Side-chain swaps in a minibinder against a Pseudoalteromonas CBS domain-containing protein

The target is a CBS domain-containing protein from Pseudoalteromonas: MKLSNLMSTPVVTCSPDDTLRVVNDIFKRTQFHHVLVVEQSLLVGVVSDRDIFKALSPNVGKASASKADLATLNKRVSQIMTHSPVCLPVHAQLIDVVKLFNEHIITCVPIVNEQRQPVGIVTWRDIMRLLLERYQSKAGK

The starting minibinder is: MIKELEKRLEKKQKKLEKLIKEIYKFSGEGDRLYREGPKTPEERRELEKAFEKFQRVRRKYFKAFLEYLKIEEEEEKEEKQ

In silico complex, binder last:
Amino acid sequence: MKLSNLMSTPVVTCSPDDTLRVVNDIFKRTQFHHVLVVEQSLLVGVVSDRDIFKALSPNVGKASASKADLATLNKRVSQIMTHSPVCLPVHAQLIDVVKLFNEHIITCVPIVNEQRQPVGIVTWRDIMRLLLERYQSKAGK
Amino acid sequence: MIKELEKRLEKKQKKLEKLIKEIYKFSGEGDRLYREGPKTPEERRELEKAFEKFQRVRRKYFKAFLEYLKIEEEEEKEEKQ
Repeated sequence: MKLSNLMSTPVVTCSPDDTLRVVNDIFKRTQFHHVLVVEQSLLVGVVSDRDIFKALSPNVGKASASKADLATLNKRVSQIMTHSPVCLPVHAQLIDVVKLFNEHIITCVPIVNEQRQPVGIVTWRDIMRLLLERYQSKAGK
Repeated sequence: MIKELEKRLEKKQKKLEKLIKEIYKFSGEGDRLYREGPKTPEERRELEKAFEKFQRVRRKYFKAFLEYLKIEEEEEKEEKQ
């Protein structure tokens, strides 16, 4: 099975020098759970919504938020991102992705071209959706 | 044989979906990612505990899925002999 049919495109990206405010706003406006970190067109990291939860003060969205609470929004992506994420090339197969999810504690696999520029992302949810569709199709429902 | 493995995968997938719902109830209603998350140290510990359980089940799911794909490939090769 080709990854191009499975992966999510276009990818949402940010810079290592971006603030957590920028990434938090992306998650607030989208259904995405991951943002790819790109430097000079090259994949250098990944940030998840869970990473943001852990890094921001829980008070940020409250009227009672202190200056210190709000300062957590000014942290940089490079301070919290997953560096050098496990990734796969565009021509990889479904089994290659499943092997990575089995071998690593990861929630997504970035897909890169030969220049190591990100072109897509495959999440564990994408894999689960695929299996459900195949099972339902074979069952003739 | 492959049908039995498909049933096992479906059961594990349903369990994962349930665990995800438990995890995300601490992130708030609707627009969960931003607004609330865990508000107390106790809620944070419960979220971490739920996530650890989720990871264990997810690993079992992908181990089984890898097994399923290998069997499917072997069956395809035998049919094309």

All structures and binding effects described here are computed predictions, and none has been measured experimentally.

1. The first mutant of the binder has glutamine in place of Ser27, isoleucine in place of Phe62 and phenylalanine in place of Leu69. Predicted binding is about the same, so the starting design remains the parent. On binder helix 2, Ile62 keeps the old ring's contacts with target Phe101, Asn102 and Trp124, trading Ile127 for Val98. Phe69 retains only target Ile95, and Gln27 just grazes the surface. The binder shifts and its Glu29 gains a salt bridge to target Arg125, which may offset the lost packing.

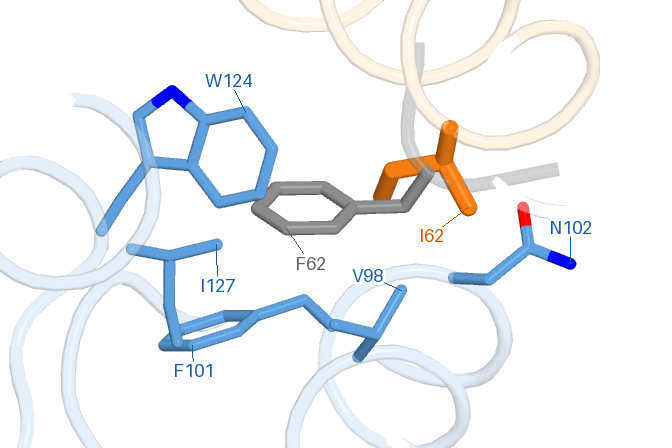
Isoleucine in place of Phe62 near target Val98, Phe101, Asn102, Trp124 and Ile127, with the old side chain gray, the new one orange and target residues blue. Throughout, dashed lines are the polar contacts of just the one model drawn; the text goes by what most predictions agree on, which may be fewer bonds.

2. With leucine in place of Glu36 and isoleucine in place of Leu69, the predicted effect is neutral, and the parent stays. Leu36, on helix 1, picks up target Val60, while Ile69 holds on to target Leu94 but lets go of Ile95 and Val98. The hydrophobic gain and loss may simply cancel.

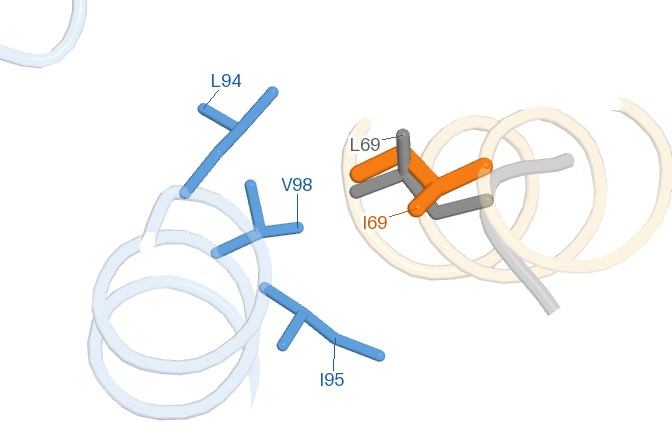
Isoleucine in place of Leu69, beside target Leu94, Ile95 and Val98.

3. Glutamate in place of Tyr24 and tyrosine in place of Arg44 leave predicted binding essentially unchanged, and neither is kept. Tyr24 lies against target His33 and hydrogen-bonds to it, whereas neither new side chain finds a lasting partner. That interaction therefore looks dispensable.

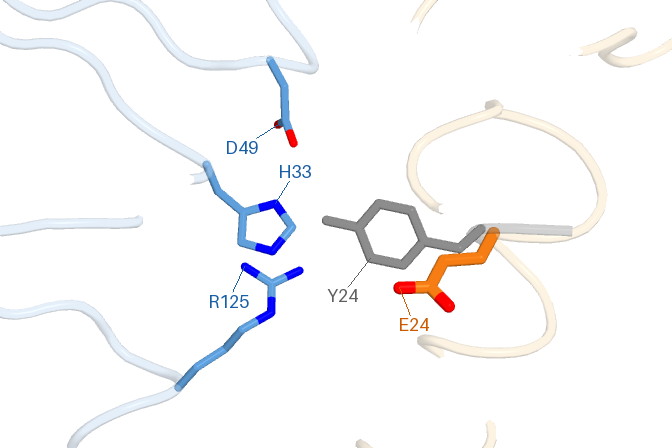
Glutamate in place of Tyr24, with target His33, Asp49 and Arg125.

4. This mutant carries tyrosine in place of Phe65 and glutamate in place of Lys70. It is expected to bind about as well as the parent, which stays. Tyr65 preserves the ring's packing against target Val98, Ile127 and Leu131 and adds a hydrogen bond to the Ile127 backbone. Position 70 remains peripheral, and binder Glu48 loses its salt bridge to target Arg50. The new bond may only repay that loss or the cost of desolvating a hydroxyl.

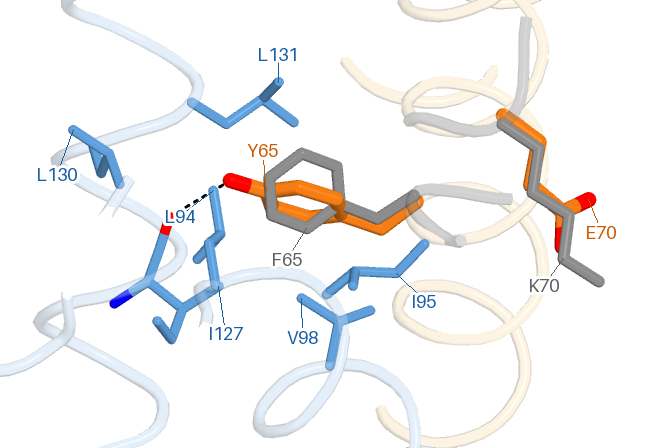
Tyrosine in place of Phe65 and glutamate in place of Lys70, near target Ile95, Val98, Ile127 and Leu131.

5. Valine in place of both Ile20 and Ile23 is predicted to strengthen binding, and this mutant becomes the parent. Local contacts on helix 1 do not explain it: position 20 still rests on target Trp124, and 23 still has no steady partner. Elsewhere, binder Glu29 pairs with target Arg125, while binder Lys39 and Arg58 hydrogen-bond to the target backbone at Val60 and His104, respectively. Perhaps the smaller side chains let the binder settle into these polar contacts.

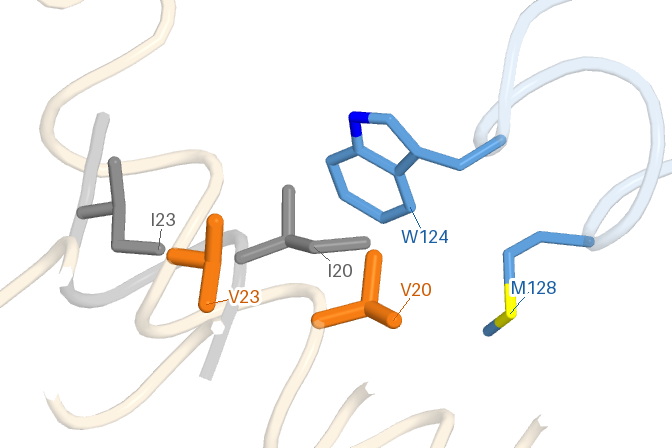
Valine in place of Ile20 and Ile23 near target Trp124 and Met128, with the old binder superposed on the new pose.

6. Next come phenylalanine in place of Lys39 and isoleucine in place of both Leu66 and Leu69. The predicted effect is negative, and the swaps are dropped. The binder cannot be placed reliably, so only the old contacts offer clues. Loop residue Lys39 bonds to the backbone of target Val60, which a phenyl ring cannot do. The leucines cover target Leu94, Ile95, Val98 and Lys99, where isoleucine's different branching may fit less well.

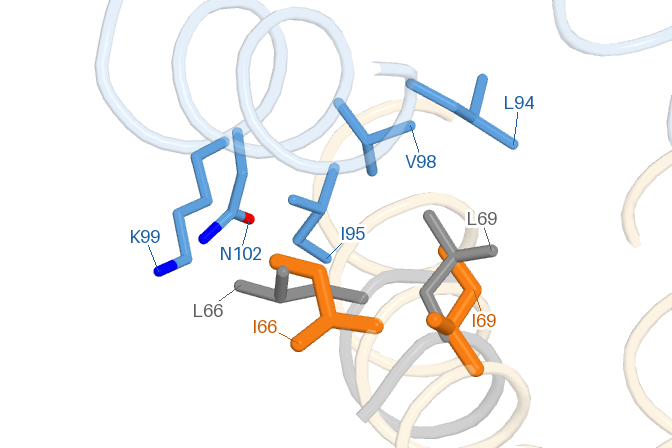
Isoleucine in place of Leu66 and Leu69, with target Leu94, Ile95, Val98, Lys99 and Asn102.

7. With methionine in place of Tyr34 and valine in place of Leu66, the mutant is expected to be a much stronger binder, and it takes over as parent. Tyr34 has no stable contact, but flexible Met34 lies against target Asp49, Arg50 and Phe53. Val66 keeps target Val98 and Lys99 and exchanges Ile95 for Asn102. The pose also moves: binder Val20 leaves target Trp124, while binder Gln13, Leu16 and Val23 meet target Tyr135, Leu131 and Met128, respectively. This reseating of helix 1 plausibly contributes, though neither swap can be credited alone.

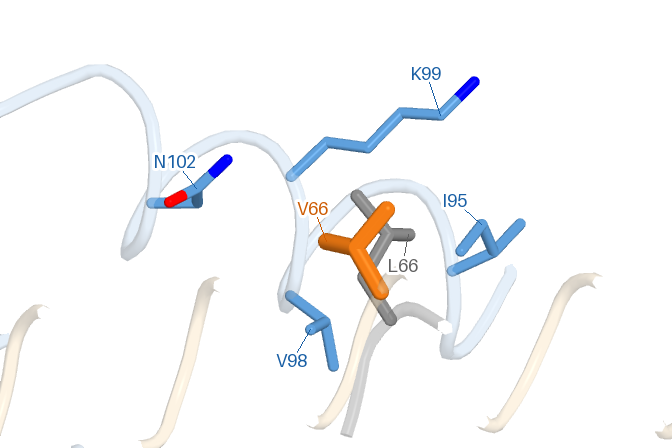
Valine in place of Leu66, beside target Ile95, Val98, Lys99 and Asn102.

8. Phenylalanine in place of Tyr24 and threonine in place of Val66 make no appreciable difference to predicted binding, so the parent stands. Phe24 covers target Trp124 and Met128 just as tyrosine does, suggesting that the hydroxyl is unnecessary. The more polar Thr66 only brushes the target, and binder Glu72 loses its salt bridge to target Lys138, without evident net cost.

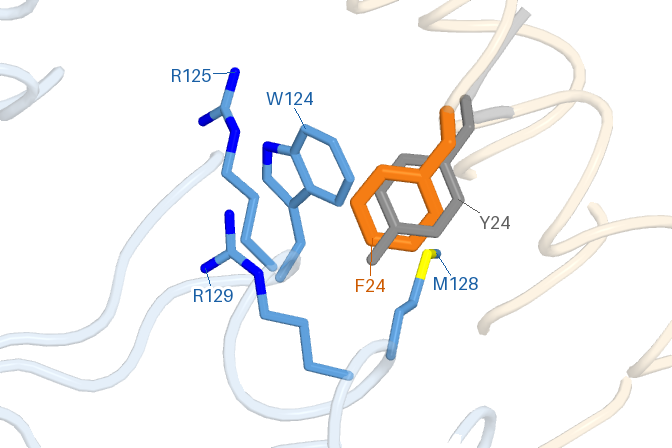
Phenylalanine in place of Tyr24, with target Trp124, Arg125, Met128 and Arg129.

9. Methionine in place of Phe54, threonine in place of Val66 and phenylalanine in place of Tyr68 are together predicted to weaken binding, and are not kept. Met54 reaches target Trp124 but no longer Thr107. Thr66 trades its packing for a hydrogen bond to target Asn102, and Phe68 stays on target Tyr135. Binder Tyr24 also comes off target Trp124 and Met128. Since Thr66 is tolerated in mutant 8, losing the ring at 54 is the likelier cause.

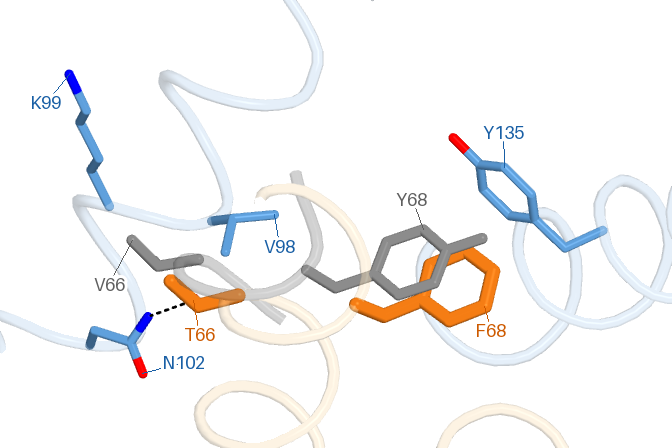
Threonine in place of Val66 and phenylalanine in place of Tyr68, near target Val98, Lys99, Asn102 and Tyr135.

10. Here the binder takes glycine in place of Asp31, glutamate in place of Tyr61 and glutamine in place of Leu69. The predicted effect is strongly negative, and the parent is retained. No dependable pose emerges. In the parent, Asp31 pairs with target Arg125, Tyr61 covers target Met128 and Leu131, and Leu69 sits on target Leu94, Ile95 and Val98. Polar side chains probably suit these greasy patches poorly, while glycine removes the salt bridge and may loosen helix 1.

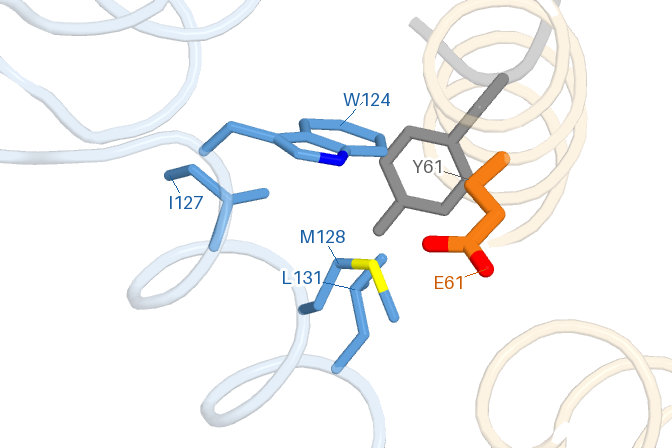
Glutamate in place of Tyr61, with target Trp124, Ile127, Met128 and Leu131.

11. A mutant with alanine in place of Arg44, methionine in place of Leu47 and leucine in place of Phe54 is expected to be a weaker binder, and is set aside. Positions 44 and 47 both lose target Phe53, and the pose shifts, rearranging the contacts of helix 1. Leu54, like Met54 earlier, keeps target Trp124 but misses Thr107, so an aromatic ring may be better at spanning the two.

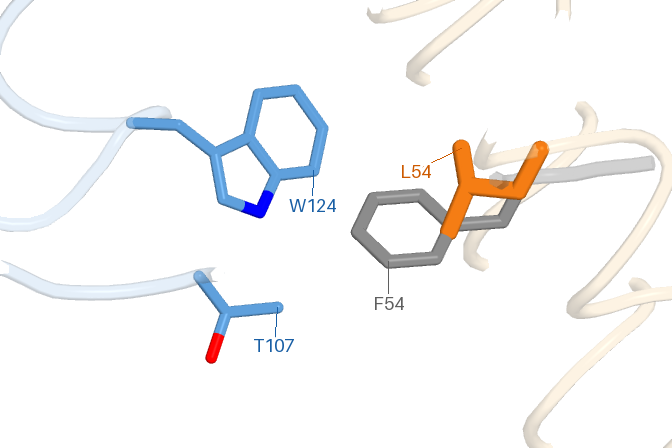
Leucine in place of Phe54, beside target Thr107 and Trp124.

12. Threonine in place of Val23, phenylalanine in place of Leu47 and tyrosine in place of Phe62 are predicted to weaken binding greatly, and none is carried forward. The mutant's placement is uncertain. The parent's Phe62 nestles among target Val98, Phe101, Asn102, Trp124 and Ile127, where an added hydroxyl may find no room. However, a polar Thr23 facing target Trp124 and Met128, or a bulkier Phe47 facing target Phe53, could also be responsible.

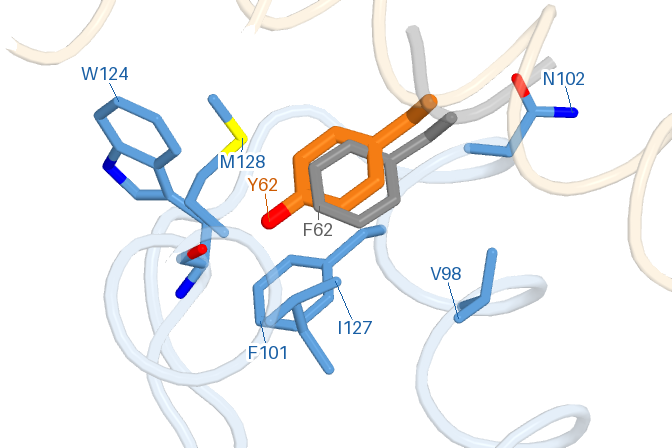
Tyrosine in place of Phe62, among target Val98, Phe101, Asn102, Trp124 and Ile127.

13. For valine in place of Arg59 and phenylalanine in place of Glu72, the predicted effect is strongly negative, so the parent stays. Phe72 leans on target Lys138 where glutamate forms a salt bridge, position 59 remains marginal, and binder Met34 loses target Arg50. That salt bridge also disappears in mutant 8 without penalty, so the contacts do not readily explain so large a drop.

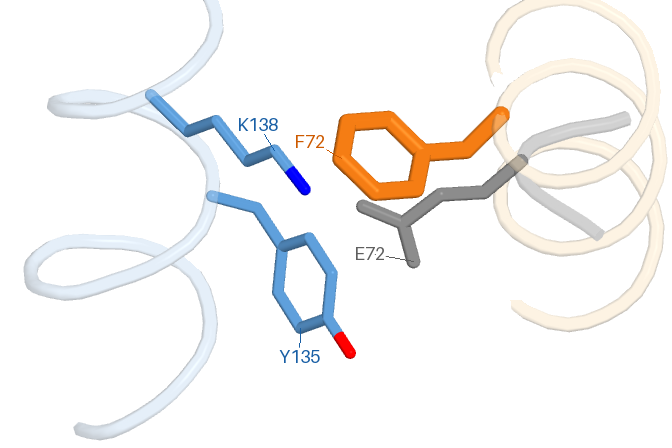
Phenylalanine in place of Glu72, near target Tyr135 and Lys138.

14. This mutant combines leucine in place of Pro38, arginine in place of Phe62 and methionine in place of Tyr68. It is expected to be a far weaker binder and is discarded. Without a trustworthy pose, a reasonable guess is that arginine's charge is costly in the largely hydrophobic pocket around binder Phe62. The other swaps remove a loop proline resting on target Phe53 and a ring resting on target Tyr135, and either could add to the damage.

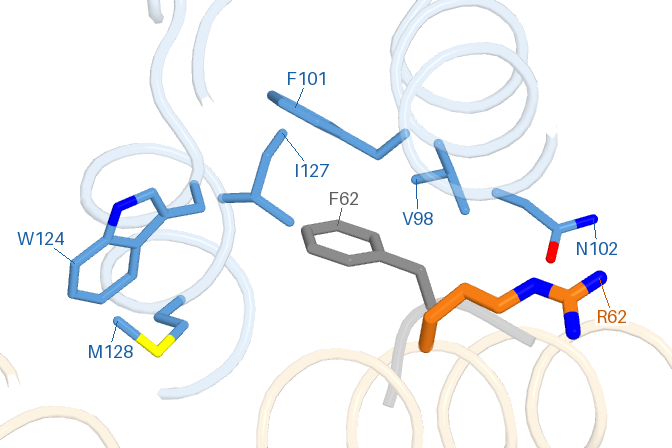
Arginine in place of Phe62, with target Val98, Phe101, Trp124 and Ile127.

15. Methionine in place of Gln13, isoleucine in place of Val20 and lysine in place of Arg58 are predicted to strengthen binding, giving a new parent. Met13 gives up a hydrogen bond to the backbone of target Tyr135 but packs against both that residue and Leu131. Ile20 adds target Leu131 to Met128 and Leu132. Lys58 preserves arginine's contact with target Trp124 and its bond to the Ile106 backbone. Fuller hydrophobic coverage probably helps. Position 20 is back to its starting residue, but it faces different neighbours since the pose moved in mutant 7.

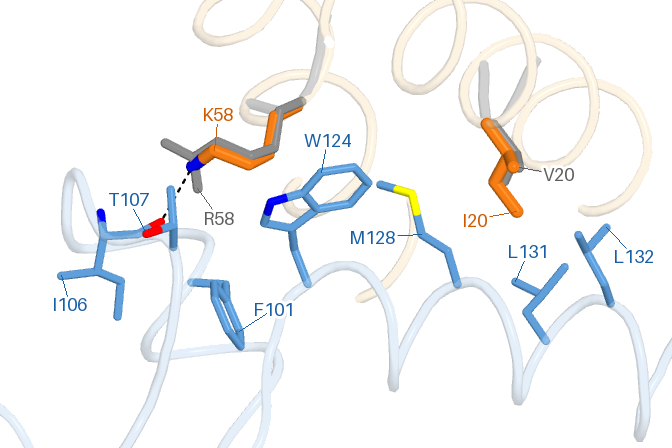
Lysine in place of Arg58 and isoleucine in place of Val20, with target Ile106, Trp124, Met128, Leu131 and Leu132.

16. With isoleucine in place of Leu16, tyrosine in place of Phe51 and glycine in place of Phe62, binding is predicted to weaken sharply, and the parent is kept. The complex is too uncertain to read new contacts from. Glycine would empty the pocket by target Phe101 and Trp124 and could destabilize helix 2. The swaps at 16 and 51 may also disturb packing against target Leu131 and Arg50.

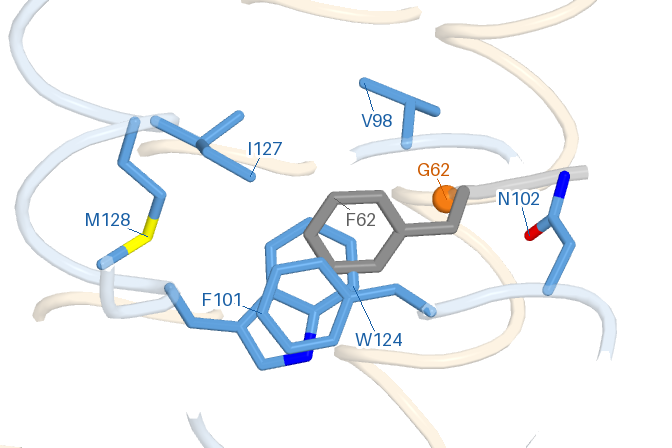
Glycine in place of Phe62, near target Val98, Phe101, Trp124 and Ile127.

17. The swaps here are leucine in place of Phe51, methionine in place of Phe65 and isoleucine in place of Val66. Their predicted effect is strongly negative, and they are dropped. Leu51 loses target Arg50, Met65 loses target Ile127, and binder Phe54 slips off target Thr107. Ile66 gains target Ile95 and binder Gln55 gains target Ile105, but these additions apparently cannot replace the broad surfaces of the aromatic rings.

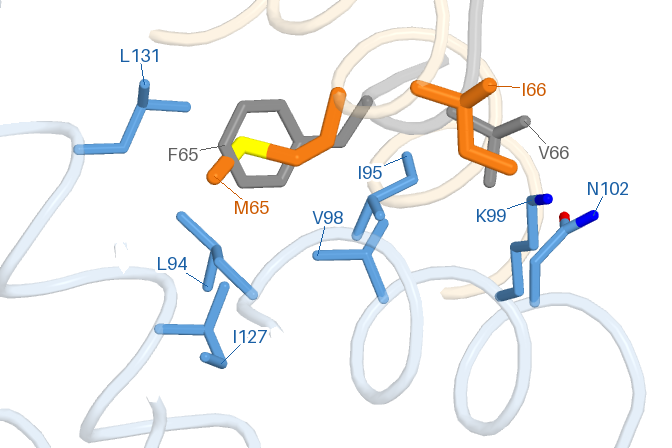
Isoleucine in place of Val66 and methionine in place of Phe65, with target Ile95, Val98, Lys99, Asn102, Ile127 and Leu131.

18. Arginine in place of Leu47 and leucine in place of Phe62 are expected to give a much weaker binder, so the parent stands. There is no reliable pose to inspect. Arginine puts a charge where leucine meets target Phe53, and Leu62 may fill its pocket less well than the ring. Because Ile62 is tolerated in mutant 1, albeit in another pose, loss of aromaticity alone is an incomplete explanation.

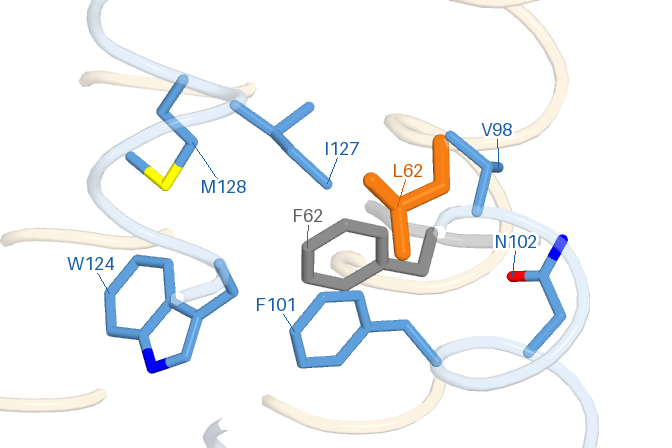
Leucine in place of Phe62, among target Val98, Phe101, Trp124 and Ile127.

19. Leucine in place of each of Glu17, Arg59 and Glu78 is predicted to strengthen binding, and all three swaps are kept. Glu17 has no steady partner, whereas Leu17 lies against target Tyr135, extending the hydrophobic face of helix 1. Leu59 only skims target Phe101 and Asn102, and Leu78 makes no lasting contact. Leu17 offers the most visible explanation, although it is not tested alone.

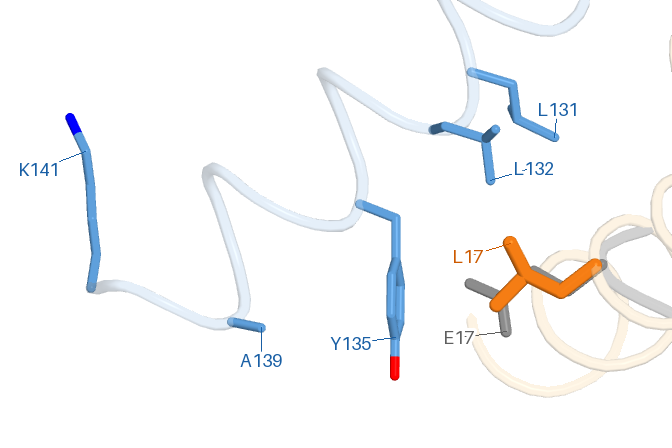
Leucine in place of Glu17, beside target Leu131, Leu132 and Tyr135.

Mutant 19 is the best design overall, with a confidently modelled interface and much stronger predicted binding than the start: MIKELEKRLEKKMKKLLKLIKEVYKFSGEGDRLMREGPKTPEERRELEKAFEKFQRVKLKYFKAFVEYLKIEEEEEKLEKQ

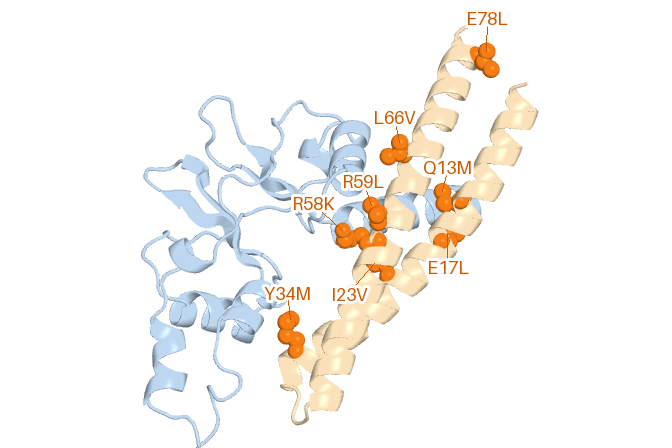
The final complex, with the target pale blue, the binder pale orange and side chains that differ from the start as orange spheres.

For this target, the predictions favor a continuous hydrophobic face against the target helix bearing Trp124, Met128, Leu131, Leu132 and Tyr135. Binder helix 1 supplies it with Met13, Leu16, Leu17, Ile20 and Val23, plus tyrosine or phenylalanine at 24. On helix 2 they favor aromatic rings: Phe54 across target Thr107 and Trp124, Tyr61 on target Met128 and Leu131, and Phe62 and Phe65 against target Val98 and Ile127. Binder Val66 and Leu69 add aliphatic packing around target Val98.

At the other end, the favored designs surround target Phe53 with binder Met34, Pro38, Arg44 and Leu47, and lay binder Phe51 against target Arg50. Lysine or arginine at 58 can bond to the backbone of target Ile106. Binder Asp31, Glu48 and Glu72 pair with target Arg125, Arg50 and Arg134, respectively, although some salt bridges come and go with little predicted effect.

The changes to avoid are those that recur in, or plausibly explain, the predicted weaker mutants: charge on the hydrophobic face at 47, 61 or 62, glycine, leucine or tyrosine at 62, and loss of the rings at 51, 54 or 65. Each of these comes with other swaps, so the overall pattern is firmer than the verdict on any single residue.